The target is a type II toxin-antitoxin system RelE/ParE family toxin from Pseudomonadota.

Target sequence: MPPVPIRVRPRARRDIDAAFGHYLGEAGVEVALHFADEVEQALHLLARQPGLGSHRHAAWLRWPALRSWPLRPWPYVVLYQQLQDHLDIVRVLHTARDIAASLAGADDQG

Starting minibinder sequence: DREELEQIVRNAEEKFGPDMAEFIRRNAGRGFEIVARSPKHPNRFALRAVNEEEDVSIYVVLDRQPDGSLELLRVFVIQAD

Here is the predicted structure of the unmutated complex.
Amino acid sequence: MPPVPIRVRPRARRDIDAAFGHYLGEAGVEVALHFADEVEQALHLLARQPGLGSHRHAAWLRWPALRSWPLRPWPYVVLYQQLQDHLDIVRVLHTARDIAASLAGADDQG
Amino acid sequence: DREELEQIVRNAEEKFGPDMAEFIRRNAGRGFEIVARSPKHPNRFALRAVNEEEDVSIYVVLDRQPDGSLELLRVFVIQAD
């Protein structure tokens, strides 16, 4: 299958920007670059295989299309859905965060 | 620095092609700022440029060579739609 185009929501961009900045400041350039590599690799993989992510949160969040993909070994998860013509990257959240609370505050263009 | 931006753009074209170079030129108009140094490599550092209007962040990782020139090691782009 050809990969679908990726579109990153503004909130997801801010999530990634904040996470990358955190590693830049706390662990330095090399650690942050490994994080960036994992983000890019995950998005490329999901663009080719959108069904890989778990939809374990879909029922209780009442968001049937929502999938999650862990950024192992990093403590972050990619929340995304496949839409008609692209992969919609909704959020990239630290795994300790309350996903429902984070999404309730950010339900804008989803 | 204008001269620094032009070095980054030239290096991006050589390493990653003209589309990346044009993307950087288009989105880094306010310039790059230092956001980190490498603890392992004293000549290596990261710069960030932001275009808030287009929801773009560009990070570049550079090595400064002994002659003062910059070697571009990595570009990491975060762009929202």
């Amino acid at each position: 299958m050809p990969p679908v185009p990726i579109r990153v929501r503004p909130r997801a961009r801010r999530d990634i920007d904040a996470a990358f900045g955190h590693y830049l400041g706390e662990a330095g350039v090399e650690v942050a670059l490994h994080f960036a590599d994992e983000v890019e690799q995950a998005l490329h993989l999901l663009a080719r295989q959108p069904g890989l992510g778990s939809h374990r949160h879909a029922a209780w969040l009442r968001w049937p299309a929502l999938r999650s993909w862990p950024l192992r070994p990093w403590p972050y998860v990619v929340l995304y859905q496949q839409l008609q013509d692209h992969l919609d990257i909704v959020r990239v959240l630290h795994t300790a965060r309350d996903i429902a609370a984070s999404l309730a505050g950010a339900d804008d263009q989803g | 620095d204008r001269e620094e931006l032009e070095q980054i753009v030239r290096n991006a074209e050589e390493k990653f092609g003209p589309d990346m170079a044009e993307f950087i030129r288009r989105n880094a108009g306010r310039g790059f700022e230092i956001v980190a140094r490498s603890p392992k490599h004293p000549n290596r550092f990261a710069l960030r440029a932001v275009n808030e209007e287009e929801d773009v962040s560009i990070y570049v990782v550079l090595d400064r060579q002994p002659d003062g020139s910059l070697e571009l090691l990595r570009v990491f782009v975060i762009q929202a739609d």

All structures and all effects on binding described here are computational predictions, not laboratory measurements.

## Trial 1: Ala36→Met

Binder Ala36, on the first strand, packs against target Leu24. With Met in its place, the modelled interaction gets weaker. Met keeps the Leu24 contact and also reaches target Val29, so the contacts do not explain the decline. The site may simply suit a small side chain.

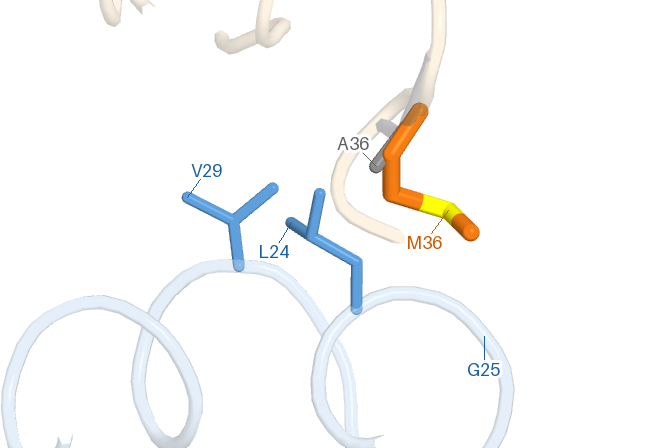
Ala36→Met beside target Leu24, Gly25 and Val29, with the old side chain gray, the new one orange and target residues blue. Here and below, any dashes link polar atoms that lie close in one sampled model; some don't hold up in repeat predictions, and the text doesn't count them.

## Trial 2: Pro39→Gly/Val56→His

In the parent, the best design so far, loop residue Pro39 grazes target Gly28, Val29 and Glu30, while Val56 on the third strand brushes target Arg13. The pair is predicted to be very harmful, and no reliable complex emerges. Gly may loosen a loop that Pro holds rigid, or His may disturb the strand.

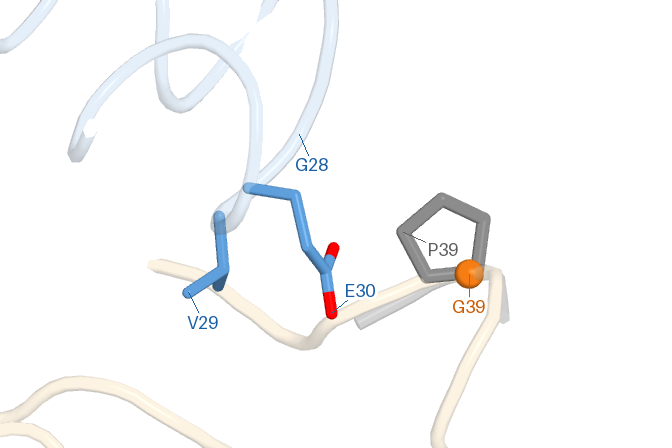
Pro39→Gly, overlaid on the parent's pose, with target Gly28, Val29 and Glu30.

## Trial 3: Asp55→Val/Gln79→Met

Binder Asp55 engages target Arg13 through packing, a salt bridge and a backbone hydrogen bond. Gln79, on the fourth strand, only skims target Val8 and Arg13. The variant is far inferior by the score, and its placement is uncertain. Two polar side chains become hydrophobic near a charged residue, but their effects cannot be separated.

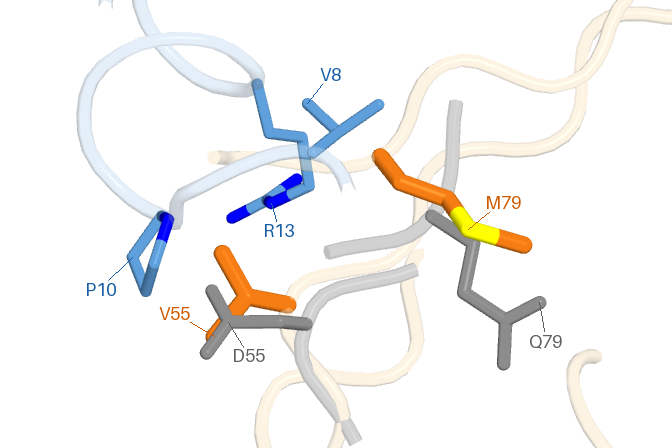
Asp55→Val/Gln79→Met, overlaid on the parent's pose, with target Val8, Pro10 and Arg13.

## Trial 4: Met20→Lys/Ile58→Val/Arg74→Ala

Binder Met20 (second helix) and Ile58 (third strand) make no consistent target contact. Arg74, on the fourth strand, lies against target Leu33 and forms salt bridges with target Asp37 and Glu40. The modelled interaction gets much weaker, with no well-defined binding mode. Ala cannot pair with the two acids, a plausible cause, although the other changes could unsettle the binder's fold.

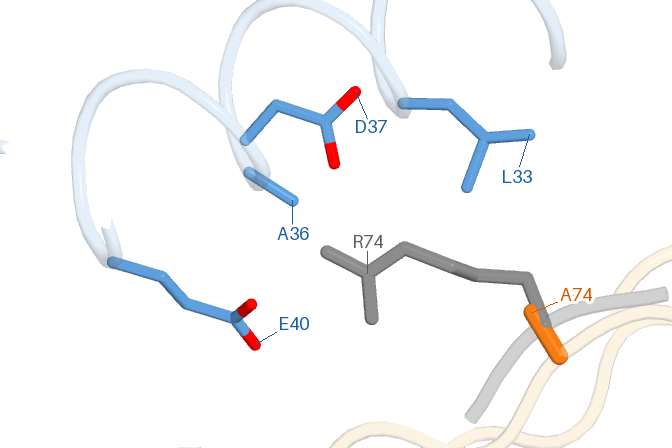
Arg74→Ala, overlaid on the parent's pose, with target Leu33, Ala36, Asp37 and Glu40.

## Trial 5: His41→Val/Arg74→Leu

Binder loop residue His41 is in marginal contact with target Glu30, and Arg74 bridges target Asp37 and Glu40. By the score this variant is far inferior, and it cannot be placed reliably. Leu offers hydrophobic bulk but no charge, which again points to the salt bridges without excluding a role for Val41.

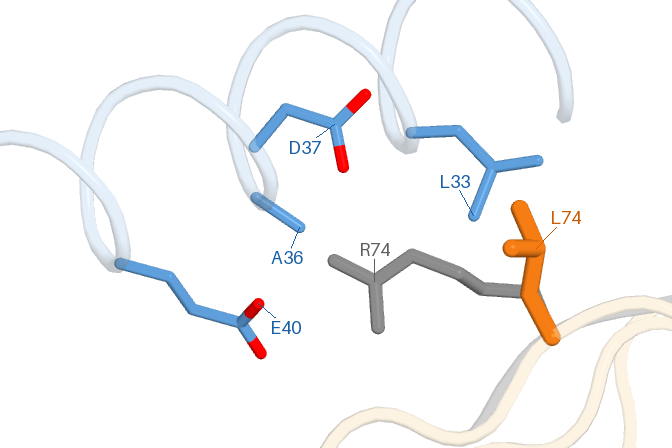
Arg74→Leu, overlaid on the parent's pose, with target Leu33, Ala36, Asp37 and Glu40.

## Trial 6: Ala46→Met

On the binder's second strand, Ala46 just reaches target Leu24 and Val29. The change is predicted to be harmful. Met packs against target Phe20, Leu24, Val29 and Leu33, but binder Tyr59 loses target Leu24 and binder Phe76 loses target Ile16. The longer side chain appears to gain contacts at the expense of existing ones.

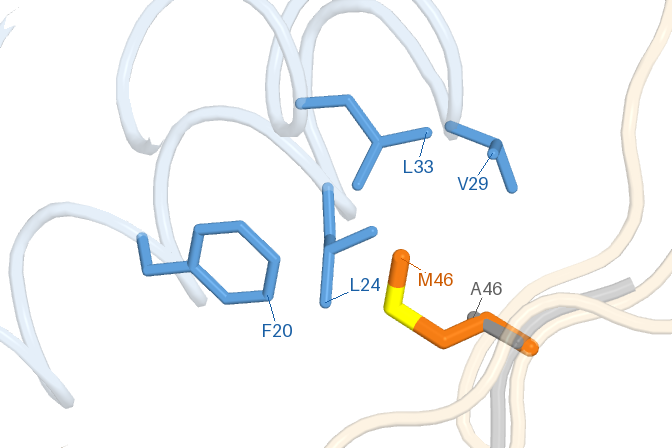
Ala46→Met with target Phe20, Leu24, Val29 and Leu33.

## Trial 7: Ala36→Ile/Ile78→Val/Gln79→Asn

Binder Ala36 rests on target Leu24, Ile78 on the fourth strand packs against target Arg13, Ile16 and Asp17, and Gln79 skims target Val8 and Arg13. Together the changes make the modelled interaction much weaker, leaving no trustworthy pose. Extra bulk at position 36 would echo trial 1, but shortening Ile78 or Gln79 may also contribute.

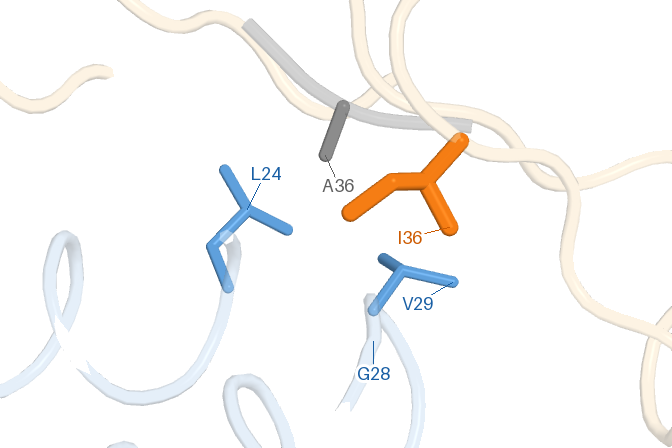
Ala36→Ile with target Leu24, Gly28 and Val29.

## Trial 8: Asp81→Ser

The binder's last residue, Asp81, packs and forms a salt bridge with target Arg7, and its backbone hydrogen-bonds to that of target Val8. The Ser variant is superior by the score and becomes the parent. Only the backbone bond remains, so the salt bridge seems dispensable. The contacts offer no clear reason for the gain.

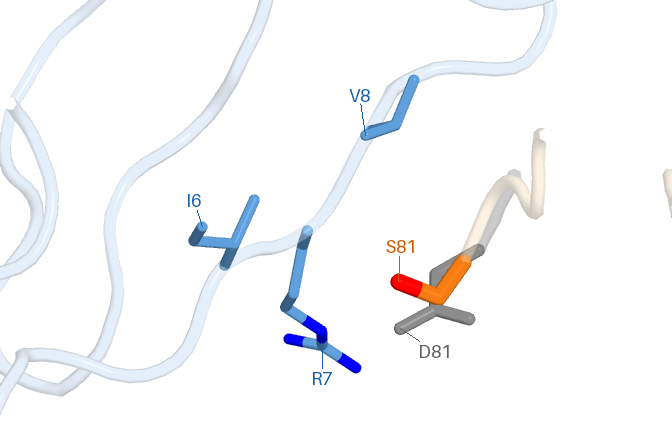
Asp81→Ser with target Ile6, Arg7 and Val8.

## Trial 9: Ala46→Met

This change recurs on the Ser81 parent, where binder Ala46 still grazes target Leu24 and Val29. Here it is predicted to be harmless but no help, and the parent stays. Met makes the same contacts as in trial 6, and binder Asp55 gains packing on target Arg13. However, binder Tyr59, Arg74 and Phe76 lose their packing on target Leu24, Leu33 and Ile16, respectively. Again Met seems to redistribute contacts without a net benefit.

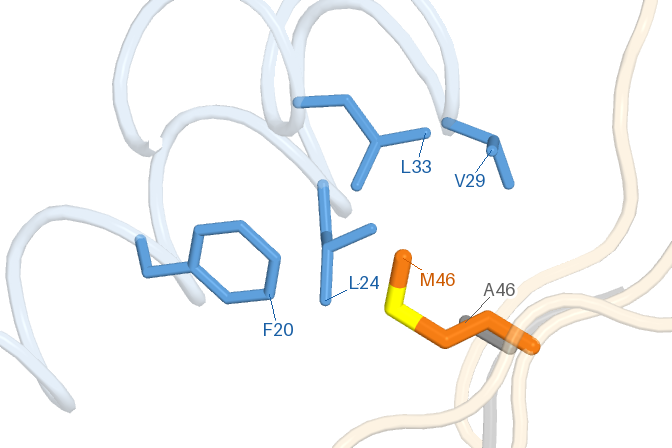
Ala46→Met with target Phe20, Leu24, Val29 and Leu33.

## Trial 10: Ser81→Tyr

Binder Ser81 holds target Val8 through a backbone hydrogen bond. With Tyr, the modelled interaction gets weaker. The bond persists, Tyr packs on target Arg7, and binder Asp55 and Tyr59 gain packing on target Arg13 and Asp17, respectively. These additions do not explain the result, but Asp and Tyr both touch Arg7 and both trail Ser, suggesting that a small residue suits the terminus.

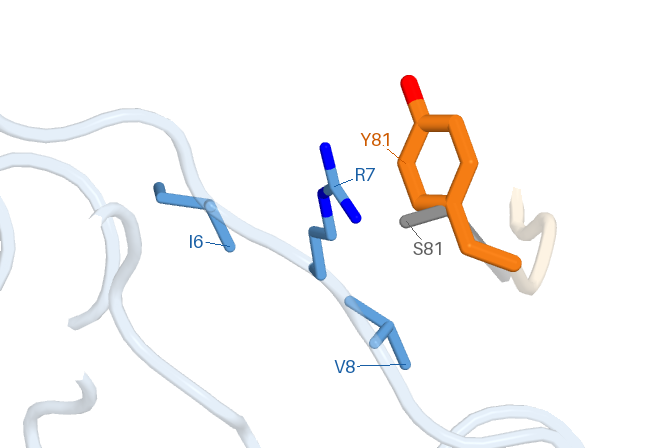
Ser81→Tyr with target Ile6, Arg7 and Val8.

## Trial 11: Lys40→Glu/Asp55→His

Binder loop residue Lys40 has no lasting target contact. Asp55 packs on target Pro10 and meets target Arg13 with a salt bridge and a backbone hydrogen bond. The pair is predicted to be helpful and is carried forward. His keeps the packing and the backbone bond but not the salt bridge, and binder Val56 gains its own backbone bond to Arg13. That bond may offset both the lost charge pair and the new binder Glu40 lying near the like-charged target Glu30. Neither change can be credited alone.

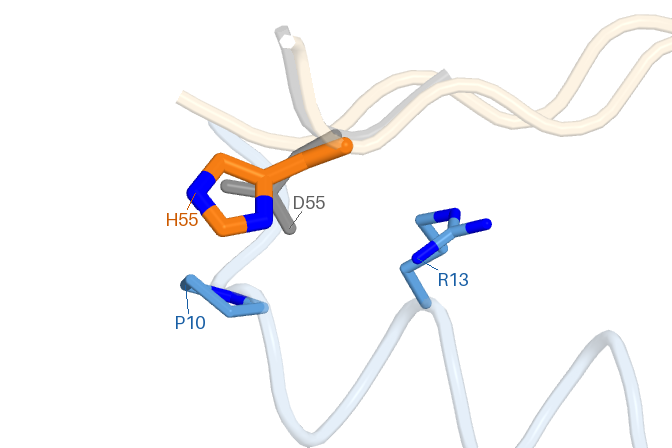
Asp55→His with target Pro10 and Arg13.

## Trial 12: Phe76→Tyr

Binder Phe76, on the fourth strand, packs against target Ile16, Phe20, Ala36 and Glu40. Adding a hydroxyl gives a design far inferior by the score. Tyr retains only Phe20 and Ala36, and binder His55 and Val56 lose their backbone bonds to target Arg13. This largely hydrophobic site probably has little room for an extra polar group.

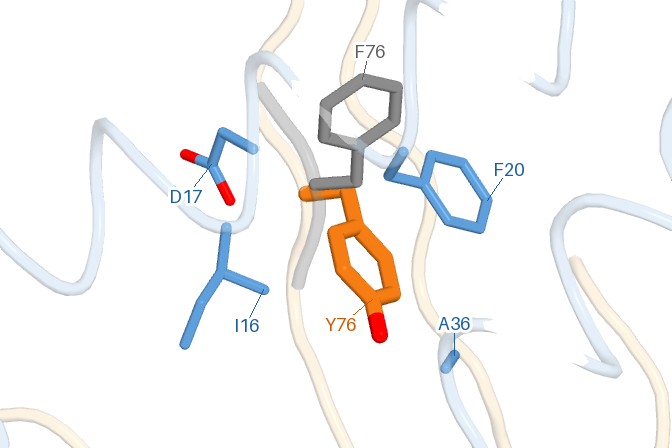
Phe76→Tyr, with the parent overlaid on the new pose, beside target Ile16, Asp17, Phe20 and Ala36.

## Trial 13: Ala36→Thr/Ser57→Phe/Ala80→Phe

Binder Ala36 touches target Leu24, Ser57 on the third strand hydrogen-bonds to target Arg13 and Asp17, and Ala80 on the fourth packs against target Pro10 and Arg13. The combination is predicted to be very harmful, and the model finds no dependable arrangement. All three side chains grow, so crowding is likely, perhaps from the two rings near Arg13.

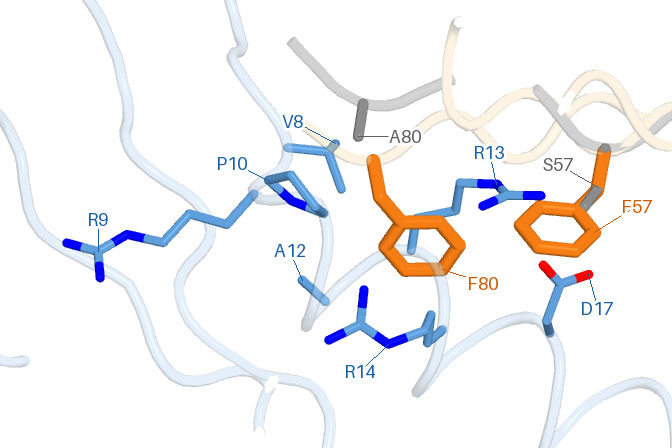
Ser57→Phe/Ala80→Phe, overlaid on the parent's pose, with target residues including Pro10, Arg13 and Asp17.

## Trial 14: Glu54→Arg/Ser57→Val/Leu62→Val

Binder Glu54 (loop) and Leu62 (third strand) have no regular target contact, whereas Ser57 hydrogen-bonds to target Arg13 and Asp17. The modelled interaction gets stronger, and all three changes enter the parent. Val57 now packs against those same residues, while Arg54 and Val62 stay clear of the target. Binder Ala46 settles onto target Leu24, binder Arg48 no longer sits near the like-charged Arg13, and binder His55 loses its Pro10 packing and Arg13 bond. Val suits strands and may fit the nonpolar parts of its target neighbors, but its contribution is not isolated.

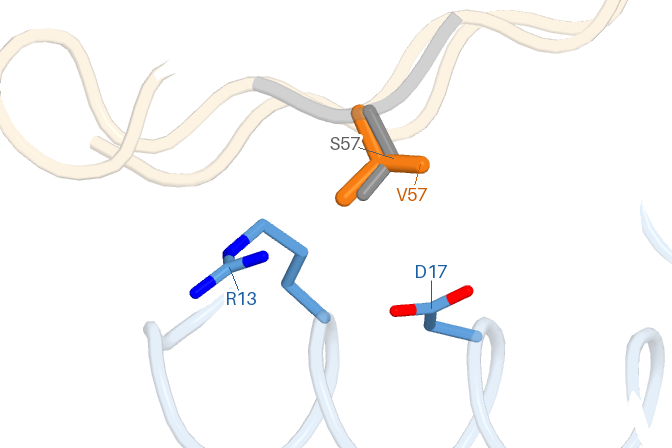
Ser57→Val with target Arg13 and Asp17.

## Trial 15: Arg48→Glu

Binder Arg48, on the second strand, forms a salt bridge with target Asp17. Reversing its charge is predicted to be very harmful, and the pose becomes uncertain. Attraction to Asp17 presumably turns into repulsion.

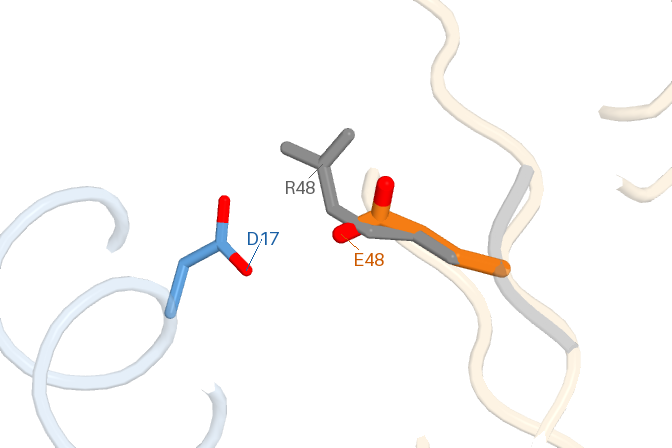
Arg48→Glu, overlaid on the parent's pose, with target Asp17.

## Trial 16: Phe76→Trp

Binder Phe76 sits among target Ile16, Phe20, Ala36 and Glu40. Trp makes the modelled interaction much weaker, and no convincing complex results. Taken with trial 12, this suggests a site closely fitted to Phe that rejects larger, more polar rings.

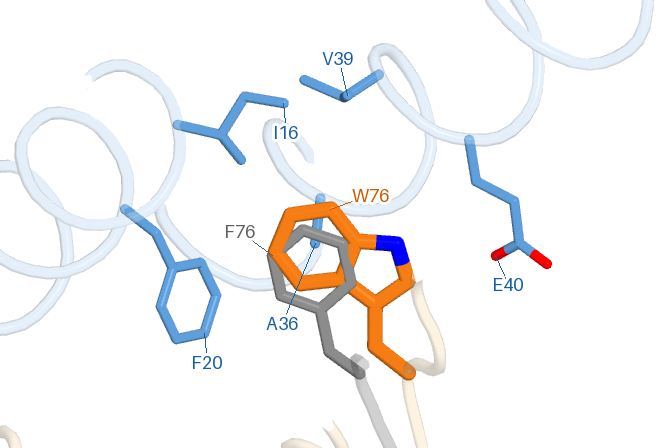
Phe76→Trp with target Ile16, Phe20, Ala36, Val39 and Glu40.

## Trial 17: Ile78→Trp

Binder Ile78 packs against target Arg13, Ile16 and Asp17. The Trp variant is far inferior by the score. Trp keeps Ile16 and reaches target Val39 but gives up Arg13 and Asp17, and binder Phe76 loses Ile16. The large ring probably cannot occupy Ile's space and disturbs its neighbor.

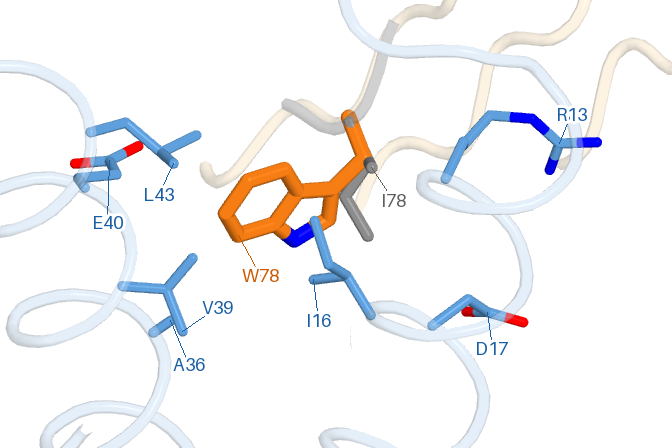
Ile78→Trp with target residues including Arg13, Ile16, Asp17 and Val39.

## Trial 18: Glu52→Leu/Arg74→His

Binder loop residue Glu52 forms a salt bridge with target Arg13, and Arg74 packs on target Leu33 while bridging target Asp37 and Glu40. These changes are predicted to be very harmful, leaving the binder's position unresolved. Leu is uncharged and His is short and mostly neutral, so lost charge pairing at either site could be responsible.

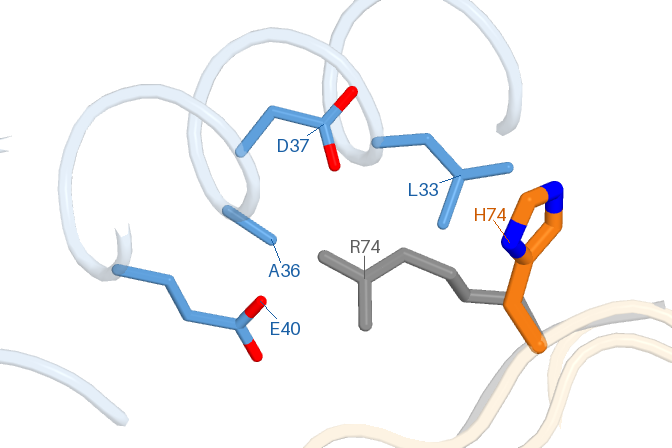
Arg74→His, overlaid on the parent's pose, with target Leu33, Ala36, Asp37 and Glu40.

## Final design and target preferences

The best design is that of trial 14, carrying Lys40→Glu/Glu54→Arg/Asp55→His/Ser57→Val/Leu62→Val/Asp81→Ser. It is far superior to the start by the score, and its interface is predicted with confidence.

Final sequence: DREELEQIVRNAEEKFGPDMAEFIRRNAGRGFEIVARSPEHPNRFALRAVNEERHVVIYVVVDRQPDGSLELLRVFVIQAS

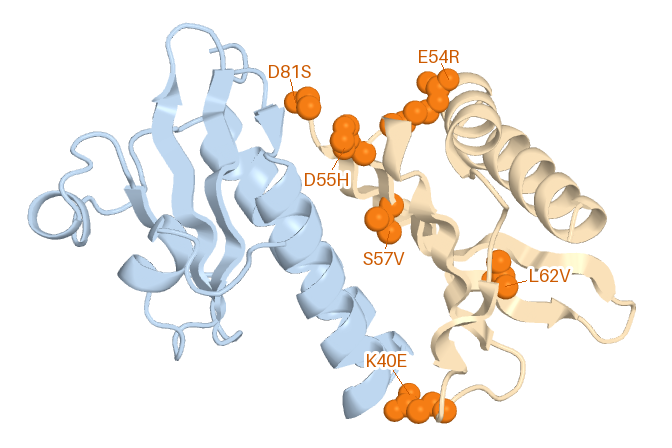
The final complex, with the target pale blue, the binder pale orange and side chains that differ from the start as orange spheres.

The predictions favor binder strands that lay closely fitted side chains across the target's helices. Phe76 and Ile78 cover the region around target Ile16, Tyr59 packs on target Phe20 and Leu24 and hydrogen-bonds to target Asp17, and Val61 meets target Val29 and Leu33, although the last two binder positions were never varied. Small residues are preferred at binder positions 36 and 81, the latter keeping its backbone bond to target Val8. Ala suffices at 46, and compact Val57 and Ala80 fit beside target Arg13.

Complementary charges surround this core. The clearest predicted need is a positive residue at binder position 48, facing target Asp17. Arg74 appears important opposite target Asp37 and Glu40, though it was only replaced alongside other changes. Binder Glu52 pairs with target Arg13, and the untested Arg44 with target Glu30, whereas the salt bridges from binder positions 55 and 81 seem expendable.

The predictions argue against larger rings at binder positions 76 and 78, an acid at 48, and probably a neutral residue at 74. They also discourage adding bulk merely to touch more of the target, especially when it displaces existing packing.